# Pairing with a strand of TonB

An exposed β-strand poses a chemical problem. Its backbone offers hydrogen bonds, but water already supplies those, so a binder must replace them while fitting its side chains among greasy and charged neighbours. Our site was such a strand, with the helices and loops around it, on the energy transducer TonB from Sporocytophaga.

The target sequence: MFRFILLFILILPVKTFGQNYKAAESSADSIIPATFKGDLQKFLVKTLKYPPEAVKEGIQGKVVVAFSVDTNGVISNPRVEKSVHESLDNEALRLIRLMPPWNPATQNGKTVMSEKSFPVIFRVTEK

The starting 63-residue minibinder: QRKRRPHIVNPDFPAEYPKSEASKRLYKALQYYENRGIDIFDPEVEKIIDELFEEVDEEYDNQ

Folding the sequences together gives this model.
Amino acid sequence: MFRFILLFILILPVKTFGQNYKAAESSADSIIPATFKGDLQKFLVKTLKYPPEAVKEGIQGKVVVAFSVDTNGVISNPRVEKSVHESLDNEALRLIRLMPPWNPATQNGKTVMSEKSFPVIFRVTEK
Amino acid sequence: QRKRRPHIVNPDFPAEYPKSEASKRLYKALQYYENRGIDIFDPEVEKIIDELFEEVDEEYDNQ
Repeated sequence: MFRFILLFILILPVKTFGQNYKAAESSADSIIPATFKGDLQKFLVKTLKYPPEAVKEGIQGKVVVAFSVDTNGVISNPRVEKSVHESLDNEALRLIRLMPPWNPATQNGKTVMSEKSFPVIFRVTEK
Repeated sequence: QRKRRPHIVNPDFPAEYPKSEASKRLYKALQYYENRGIDIFDPEVEKIIDELFEEVDEEYDNQ
């Protein structure tokens, strides 16, 4: 039962970061997606906290939050696309609300509004 | 006594964020499955991911 291991070994290094945006698709020739300014991993480590009650109960999973990035990079409409548990969902939403403005998406050299899908994986290991 | 160790990760970001070899391997696998829409909590995949998290935990414990 290691069929997924074979898929892992056969991985081609494919990165398709543009798959998570929906802005201006009707005529999009040169869409550059919105990006976080600076070191996103450092921001995550500093900001996200695993809810203590979720750790104690072993609650884990992938929360997906979505939000809009306007032409000035301002974030709006943070929402949960994939829910796991109220505590984890709320923590992921809290992260989005604390983000500084992003670099906005551009199309043909002009800034455009865009949507971002942002996964947060909460994992508890036991030892 | 079992000890629960929390991890919070975002799989969509470049591998340069992980500083250790164990963390790099974990992030590479997470990015692979995320890009293919594969649920890392699926039992067959979870076994692979658990081994990678255990490597990170062992490295942390040996600091």

All structures and binding effects here were computed by a prediction model, not measured in a laboratory.

In the starting model, binder residues 3 to 9 formed a strand paired with target residues 121 to 127. A loop and two helices supplied further contacts. Each round edited the best design so far and was compared with it.

## Round 1: H7D/F13S

Binder H7, in the strand, paired with the backbone of target R123, lay against R123 and T125, and hydrogen-bonded to T125. Binder F13, in the loop, touched target L40 and F118.

With both replaced, predicted affinity fell, and we kept the starting design. The model could not place the variant confidently. Trading two rings for small polar groups probably cost packing, though either edit could have been responsible.

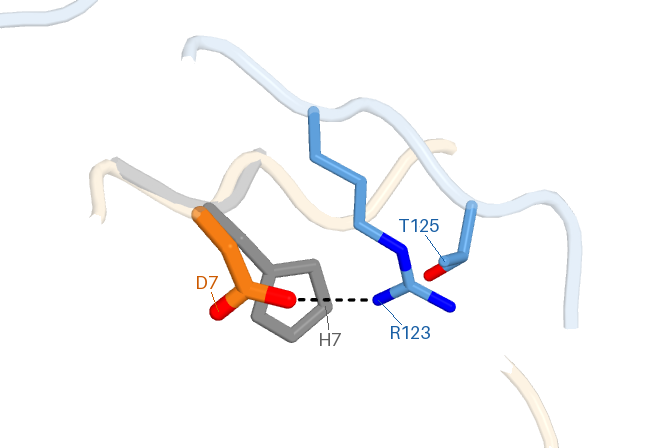
Binder H7D beside target R123 and T125, with the old side chain gray, the new one orange and target residues blue, as in all close-ups. Each close-up shows one of several predicted models, with close polar atoms joined by dashes; a bond that most other predictions lack is treated as absent in the text.

## Round 2: V9L/F41W

Binder V9 met target I121 through both backbone and side chain. Binder F41, in a loop, rested on target Q60, G61 and R123.

Predicted affinity rose sharply, making this the best design so far. L9 kept valine's contacts, while W41 lay on target Q60, G61 and K62. Larger hydrophobic groups may have covered the surface better, particularly over glycine, which leaves room for a flat ring. Neither edit was tested alone.

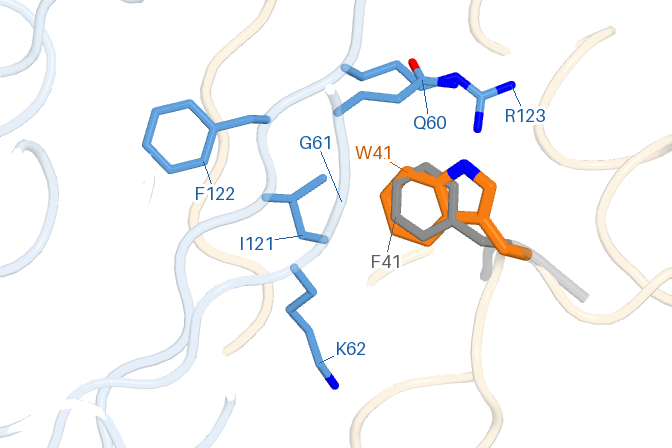
Binder F41W with target Q60, G61, K62, I121, F122 and R123.

## Round 3: F13I

This edit put a branched aliphatic chain in place of the binder ring that touched target L40 and F118.

The variant was expected to be a stronger binder, and we carried it forward. I13 kept L40 and exchanged F118 for Q41 and L44, suggesting that isoleucine's shape suited the face of that target helix better.

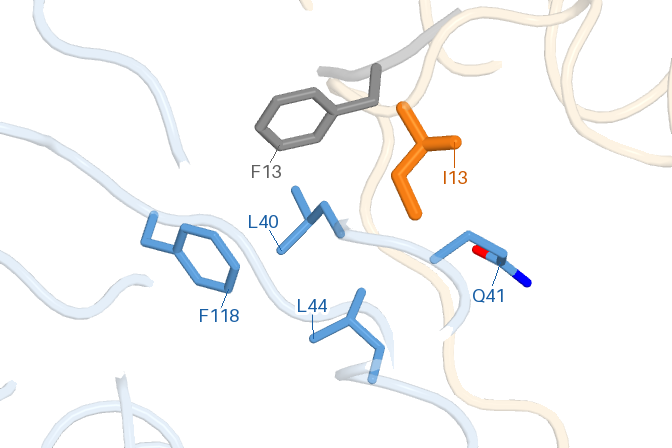
Binder F13I among target L40, Q41, L44 and F118.

## Round 4: L9P

Binder L9 sat at the end of the strand, hydrogen-bonded to the backbone of target I121 and packed against its side chain.

Proline ranked far worse and was discarded. No reliable pose emerged. Proline lacks an amide hydrogen and restricts the backbone, so it probably disrupted strand pairing as well as removing leucine's packing.

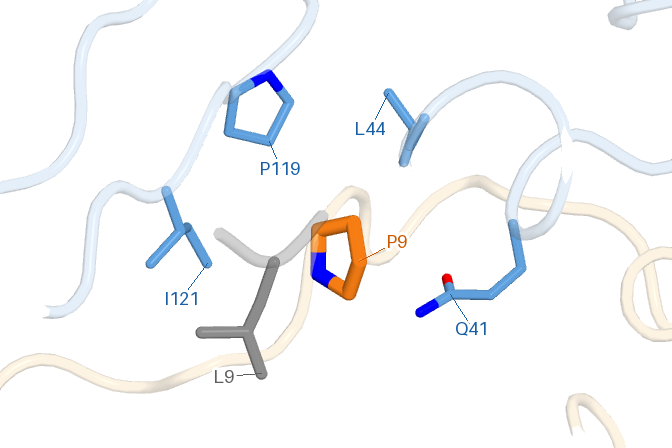
Binder L9P with target Q41, L44, P119 and I121.

## Round 5: R5Q

Binder R5 paired with the backbone of target T125. In the starting model, its positive charge had also been near that of target K127.

The edit was expected to reduce affinity greatly, so arginine stayed. The variant's placement was uncertain, and the contacts do not explain the loss, since glutamine can make the same backbone bond.

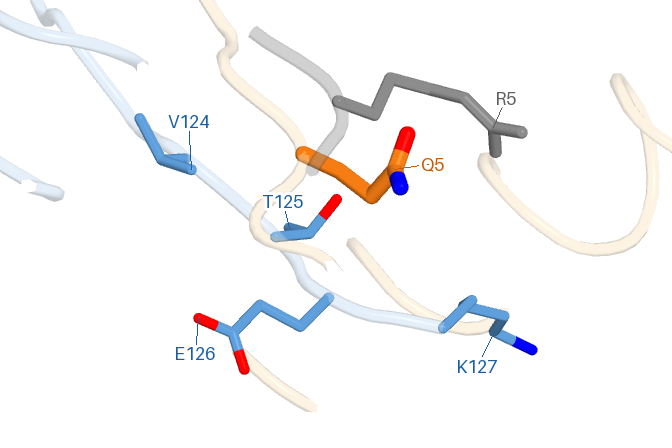
Binder R5Q, laid onto the earlier design's pose, beside target V124, T125, E126 and K127.

## Round 6: I8W/I13V

Binder I8 pointed from the strand into a largely hydrophobic patch of target L48, K49, Y50 and F122. Binder I13 touched target L40, Q41 and L44.

Predicted affinity fell steeply, and we kept neither edit. W8 no longer reached K49, and V13 lost L44. Binder N10 also lost L44, and binder E34 left target P119. Tryptophan may have been too bulky, valine too short, or both.

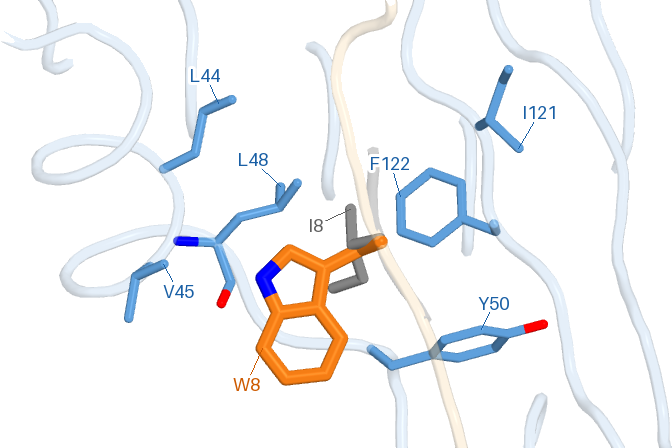
Binder I8W, with the old binder laid onto the new pose, among target L44, V45, L48, Y50, I121 and F122.

## Round 7: I8V/N10P

Here binder I8, on that same patch, became smaller. Binder N10, just past the strand, had touched target L44 and hydrogen-bonded to the backbone of target P119.

The pair ranked much worse and was dropped. Without a trustworthy pose, we could only infer that valine underfilled the patch or that proline, unable to donate a hydrogen bond, loosened the loop.

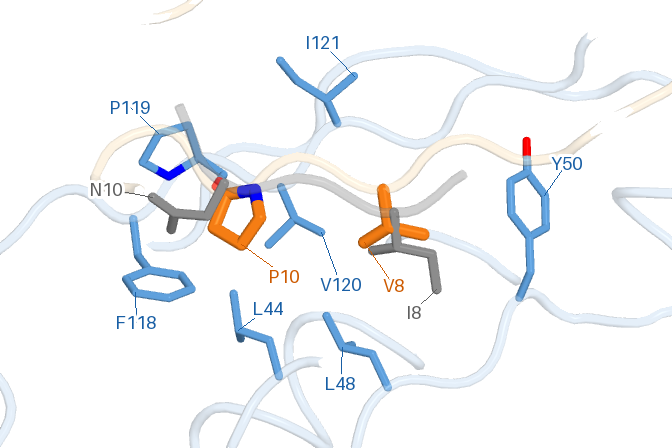
Binder I8V/N10P, laid onto the earlier design's pose, with target L44, L48, Y50, F118, P119, V120 and I121.

## Round 8: P6K

Binder P6 nestled against target Y50 and V55, an aromatic ring and a small hydrophobic group.

The lysine variant was expected to be a much weaker binder, so proline remained. K6 still touched both residues, but binder R4 lost its hydrogen bond to the backbone of target K56. Proline's rigidity may have helped position that neighbour, and its nonpolar ring probably suited tyrosine better.

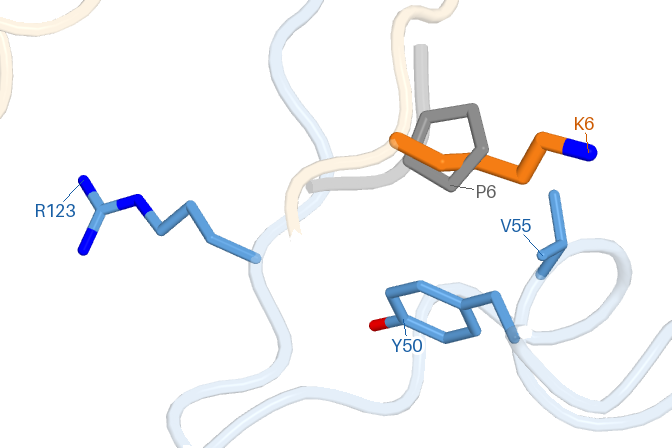
Binder P6K near target Y50, V55 and R123.

## Round 9: L9K

Binder L9, the strand partner of target I121, was exchanged for a long, charged residue.

Predicted affinity fell a long way, and leucine was retained. The model found no convincing pose. Unlike proline, lysine can still pair through its backbone, which suggests that this position also needed a hydrophobic side chain against I121.

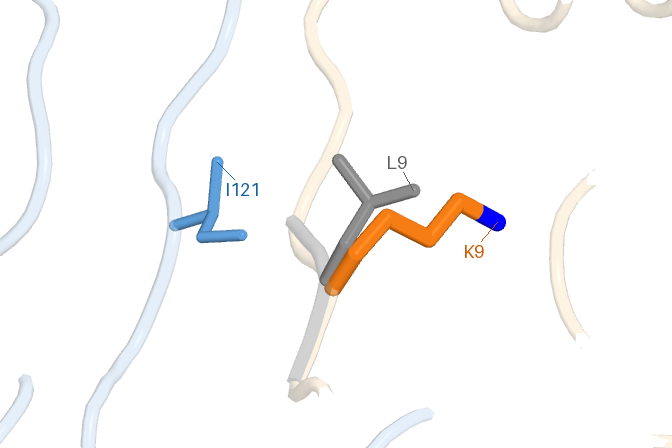
Binder L9K beside target I121.

## Round 10: D61N

Binder D61, late in the second helix, had formed a salt bridge with target K127 at the start but now only grazed it.

Removing the charge was expected to reduce affinity substantially, and we kept aspartate. N61 had no consistent target contact. Binder E54 now touched K127, while binder L30 and E34 lost target I121 and P119, respectively. Weaker electrostatic attraction may have contributed, though so faint a contact hardly explains the size of the loss.

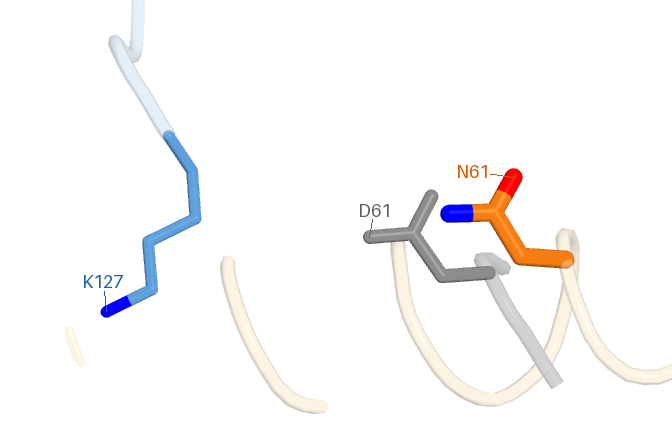
Binder D61N near target K127.

## Round 11: Q1Y/R5E/D57N

Binder Q1 brushed target K127, binder R5 paired with the backbone of target T125, and binder D57 hydrogen-bonded to T125 from the second helix.

Together the edits ranked far worse and were set aside. The binder had no dependable placement. Since R5Q alone had been costly, losing arginine again was a plausible cause, but the other edits may have contributed.

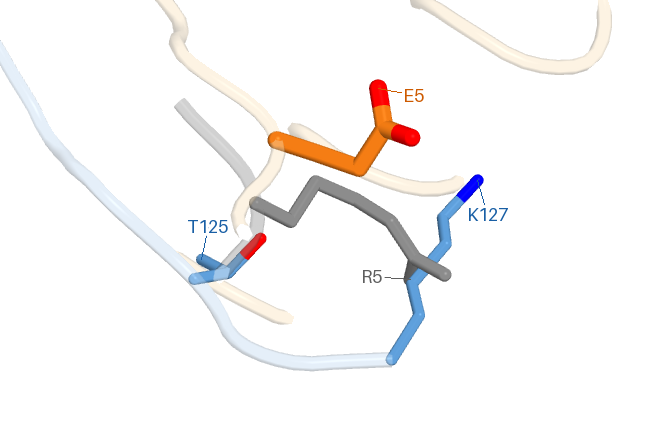
Binder R5E with target T125 and K127.

## Round 12: Q1M/D12F/P18I

Binder Q1 skimmed target K127. In the binder's loop, D12 lay against target P119, and P18 had no lasting target contact.

This combination was expected to enhance affinity greatly and became the best design so far. M1 made no persistent contact, F12 rested on P119, and I18 reached target Q41. Binder Y17 gained a hydrogen bond to the backbone of target G38, and binder E34 packed against target K62, although binder N10 and I13 both lost target L44.

An aromatic ring probably suited proline better than a carboxylate had, and isoleucine may have extended the covered surface. The gain could be credited only to the three edits together.

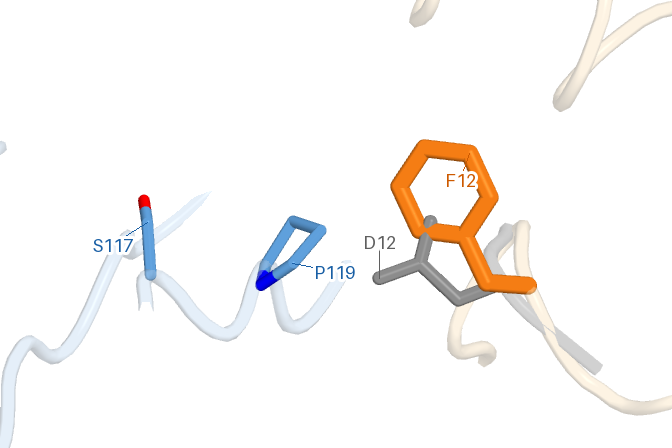
Binder D12F beside target S117 and P119.

## Round 13: K3N

Binder K3 began the strand, hydrogen-bonding backbone to backbone with target K127.

Predicted affinity was essentially unchanged, and we stayed with lysine. N3 made the same bond, suggesting that the backbone mattered more here than the charge.

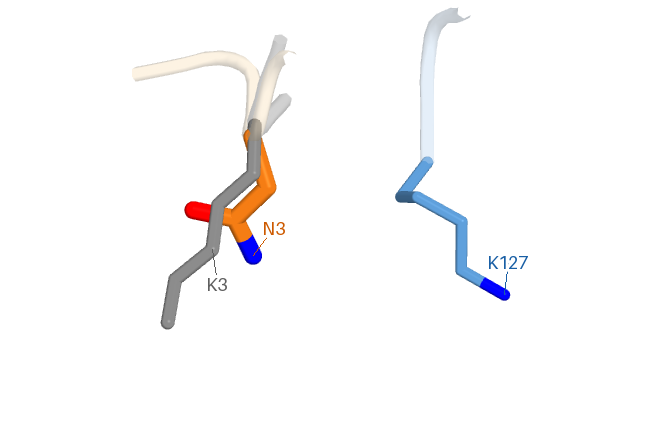
Binder K3N next to target K127.

## Round 14: K3Q/N10V/D57W

Binder K3 paired with target K127, and binder D57 hydrogen-bonded to target T125. Binder N10 touched target F118 and bonded to the backbone of P119.

The result was expected to be a far weaker binder and went no further. Its pose was unresolved. Because position 3 had tolerated an amide, the likelier causes were the nonpolar valine at 10 or the bulky tryptophan at 57, each replacing a small hydrogen-bonding group.

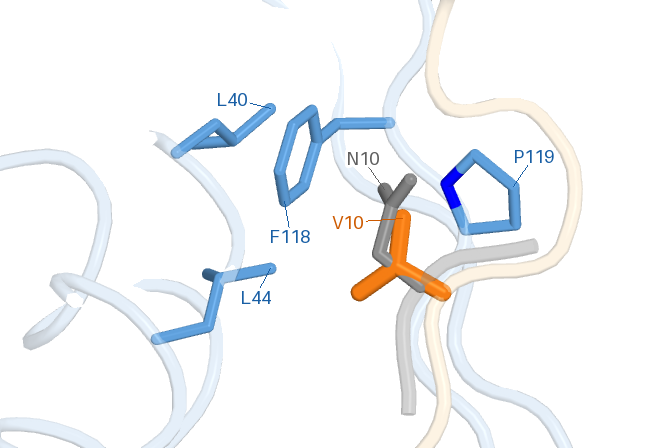
Binder N10V among target L40, L44, F118 and P119.

## Round 15: Y17F/D57L

Binder Y17 lay on target D39 and hydrogen-bonded to the backbone of G38, while binder D57 bonded to target T125.

Predicted affinity fell heavily, so both original residues stayed. No confident complex was obtained. Each edit removed side-chain oxygen, so lost hydrogen bonding was a reasonable explanation, though we could not tell which position mattered more.

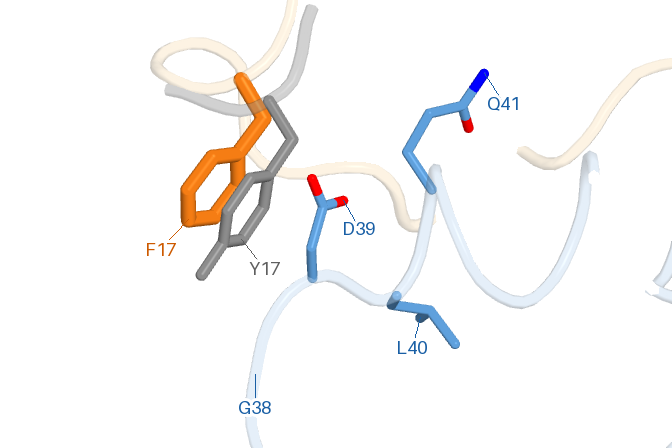
Binder Y17F, laid onto the earlier design's pose, with target G38, D39, L40 and Q41.

## Round 16: I13R/L30Y/E46F

Binder I13 touched target L40 and Q41. In the binder's helices, L30 packed against target I121, and E46 had no regular target partner.

The variant ranked much worse and was not kept. Y30 still met I121 and F46 reached target R123, but R13 lost L40. Binder P11 also left I121, and binder Y17 lost target G38 and D39. Arginine beside a hydrophobic patch, or tyrosine crowding I121, may have displaced the loop.

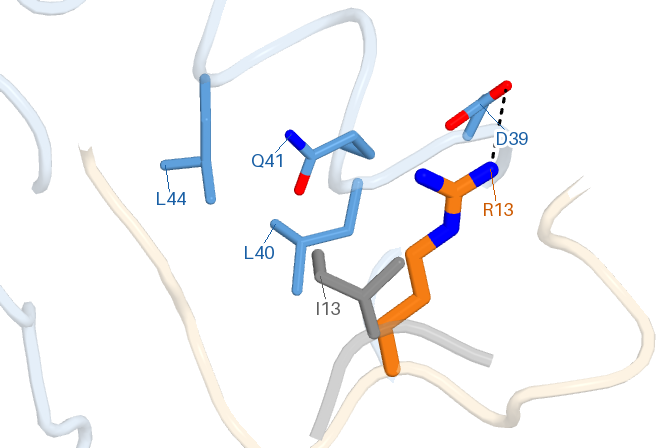
Binder I13R with target D39, L40, Q41 and L44.

## Round 17: K3R/P11I/I13W

Binder K3 paired with target K127, binder P11 lay across target P119 and I121, and binder I13 met target L40 and Q41.

These edits were expected to reduce affinity markedly, and we rejected them. The model settled on no clear pose. Losing proline's constraint or forcing in tryptophan could have disturbed the loop, but neither was tested separately.

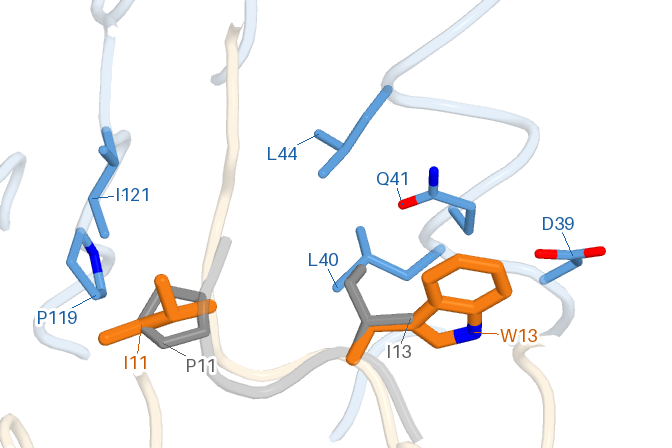
Binder I13W and P11I, laid onto the earlier design's pose, with target D39, L40, Q41, L44, P119 and I121.

## What this target wants from a binder

The best design overall came from round 12 and carried Q1M/V9L/D12F/F13I/P18I/F41W. Its modelled interface was confident, and its predicted affinity was far above that of the start.

The final sequence: MRKRRPHILNPFIPAEYIKSEASKRLYKALQYYENRGIDIWDPEVEKIIDELFEEVDEEYDNQ

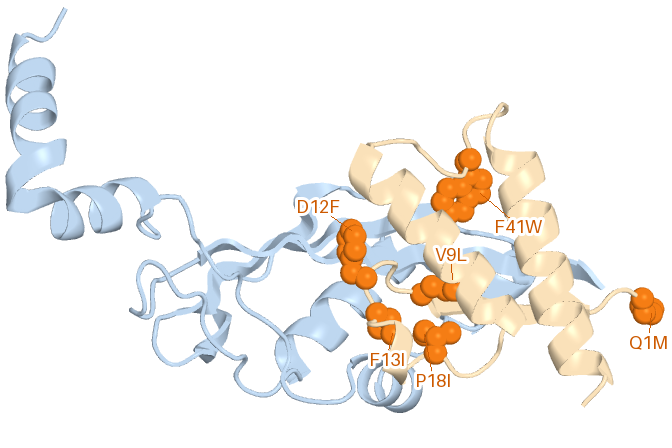
The final complex, with the target pale blue, the binder pale orange and side chains that differ from the start as orange spheres.

The predictions favored a strand pairing through binder positions 3, 5, 7 and 9 with target K127, T125, R123 and I121. Along it, they favored proline at 6 against target Y50 and V55, isoleucine at 8 on the patch around target F122, and an aliphatic residue at 9. Position 3 accepted asparagine, whereas position 5 preferred arginine for unclear reasons.

Beyond the strand, they favored well-fitted hydrophobic groups, most clearly isoleucine at 13 against target L40. Phenylalanine at 12 over target P119, isoleucine at 18 beside target Q41 and tryptophan at 41 over target G61 were supported only in combinations.

The best model also kept a salt bridge from binder R4 to target E126, left untested, and hydrogen bonds from binder H7, N10, Y17 and D57, which were replaced only alongside other edits. The predictions argued against proline or lysine at 9, lysine at 6 and neutralizing binder D61. More tentatively, they discouraged resizing binder I8 or I13 and trading those hydrogen-bonding groups for greasy ones.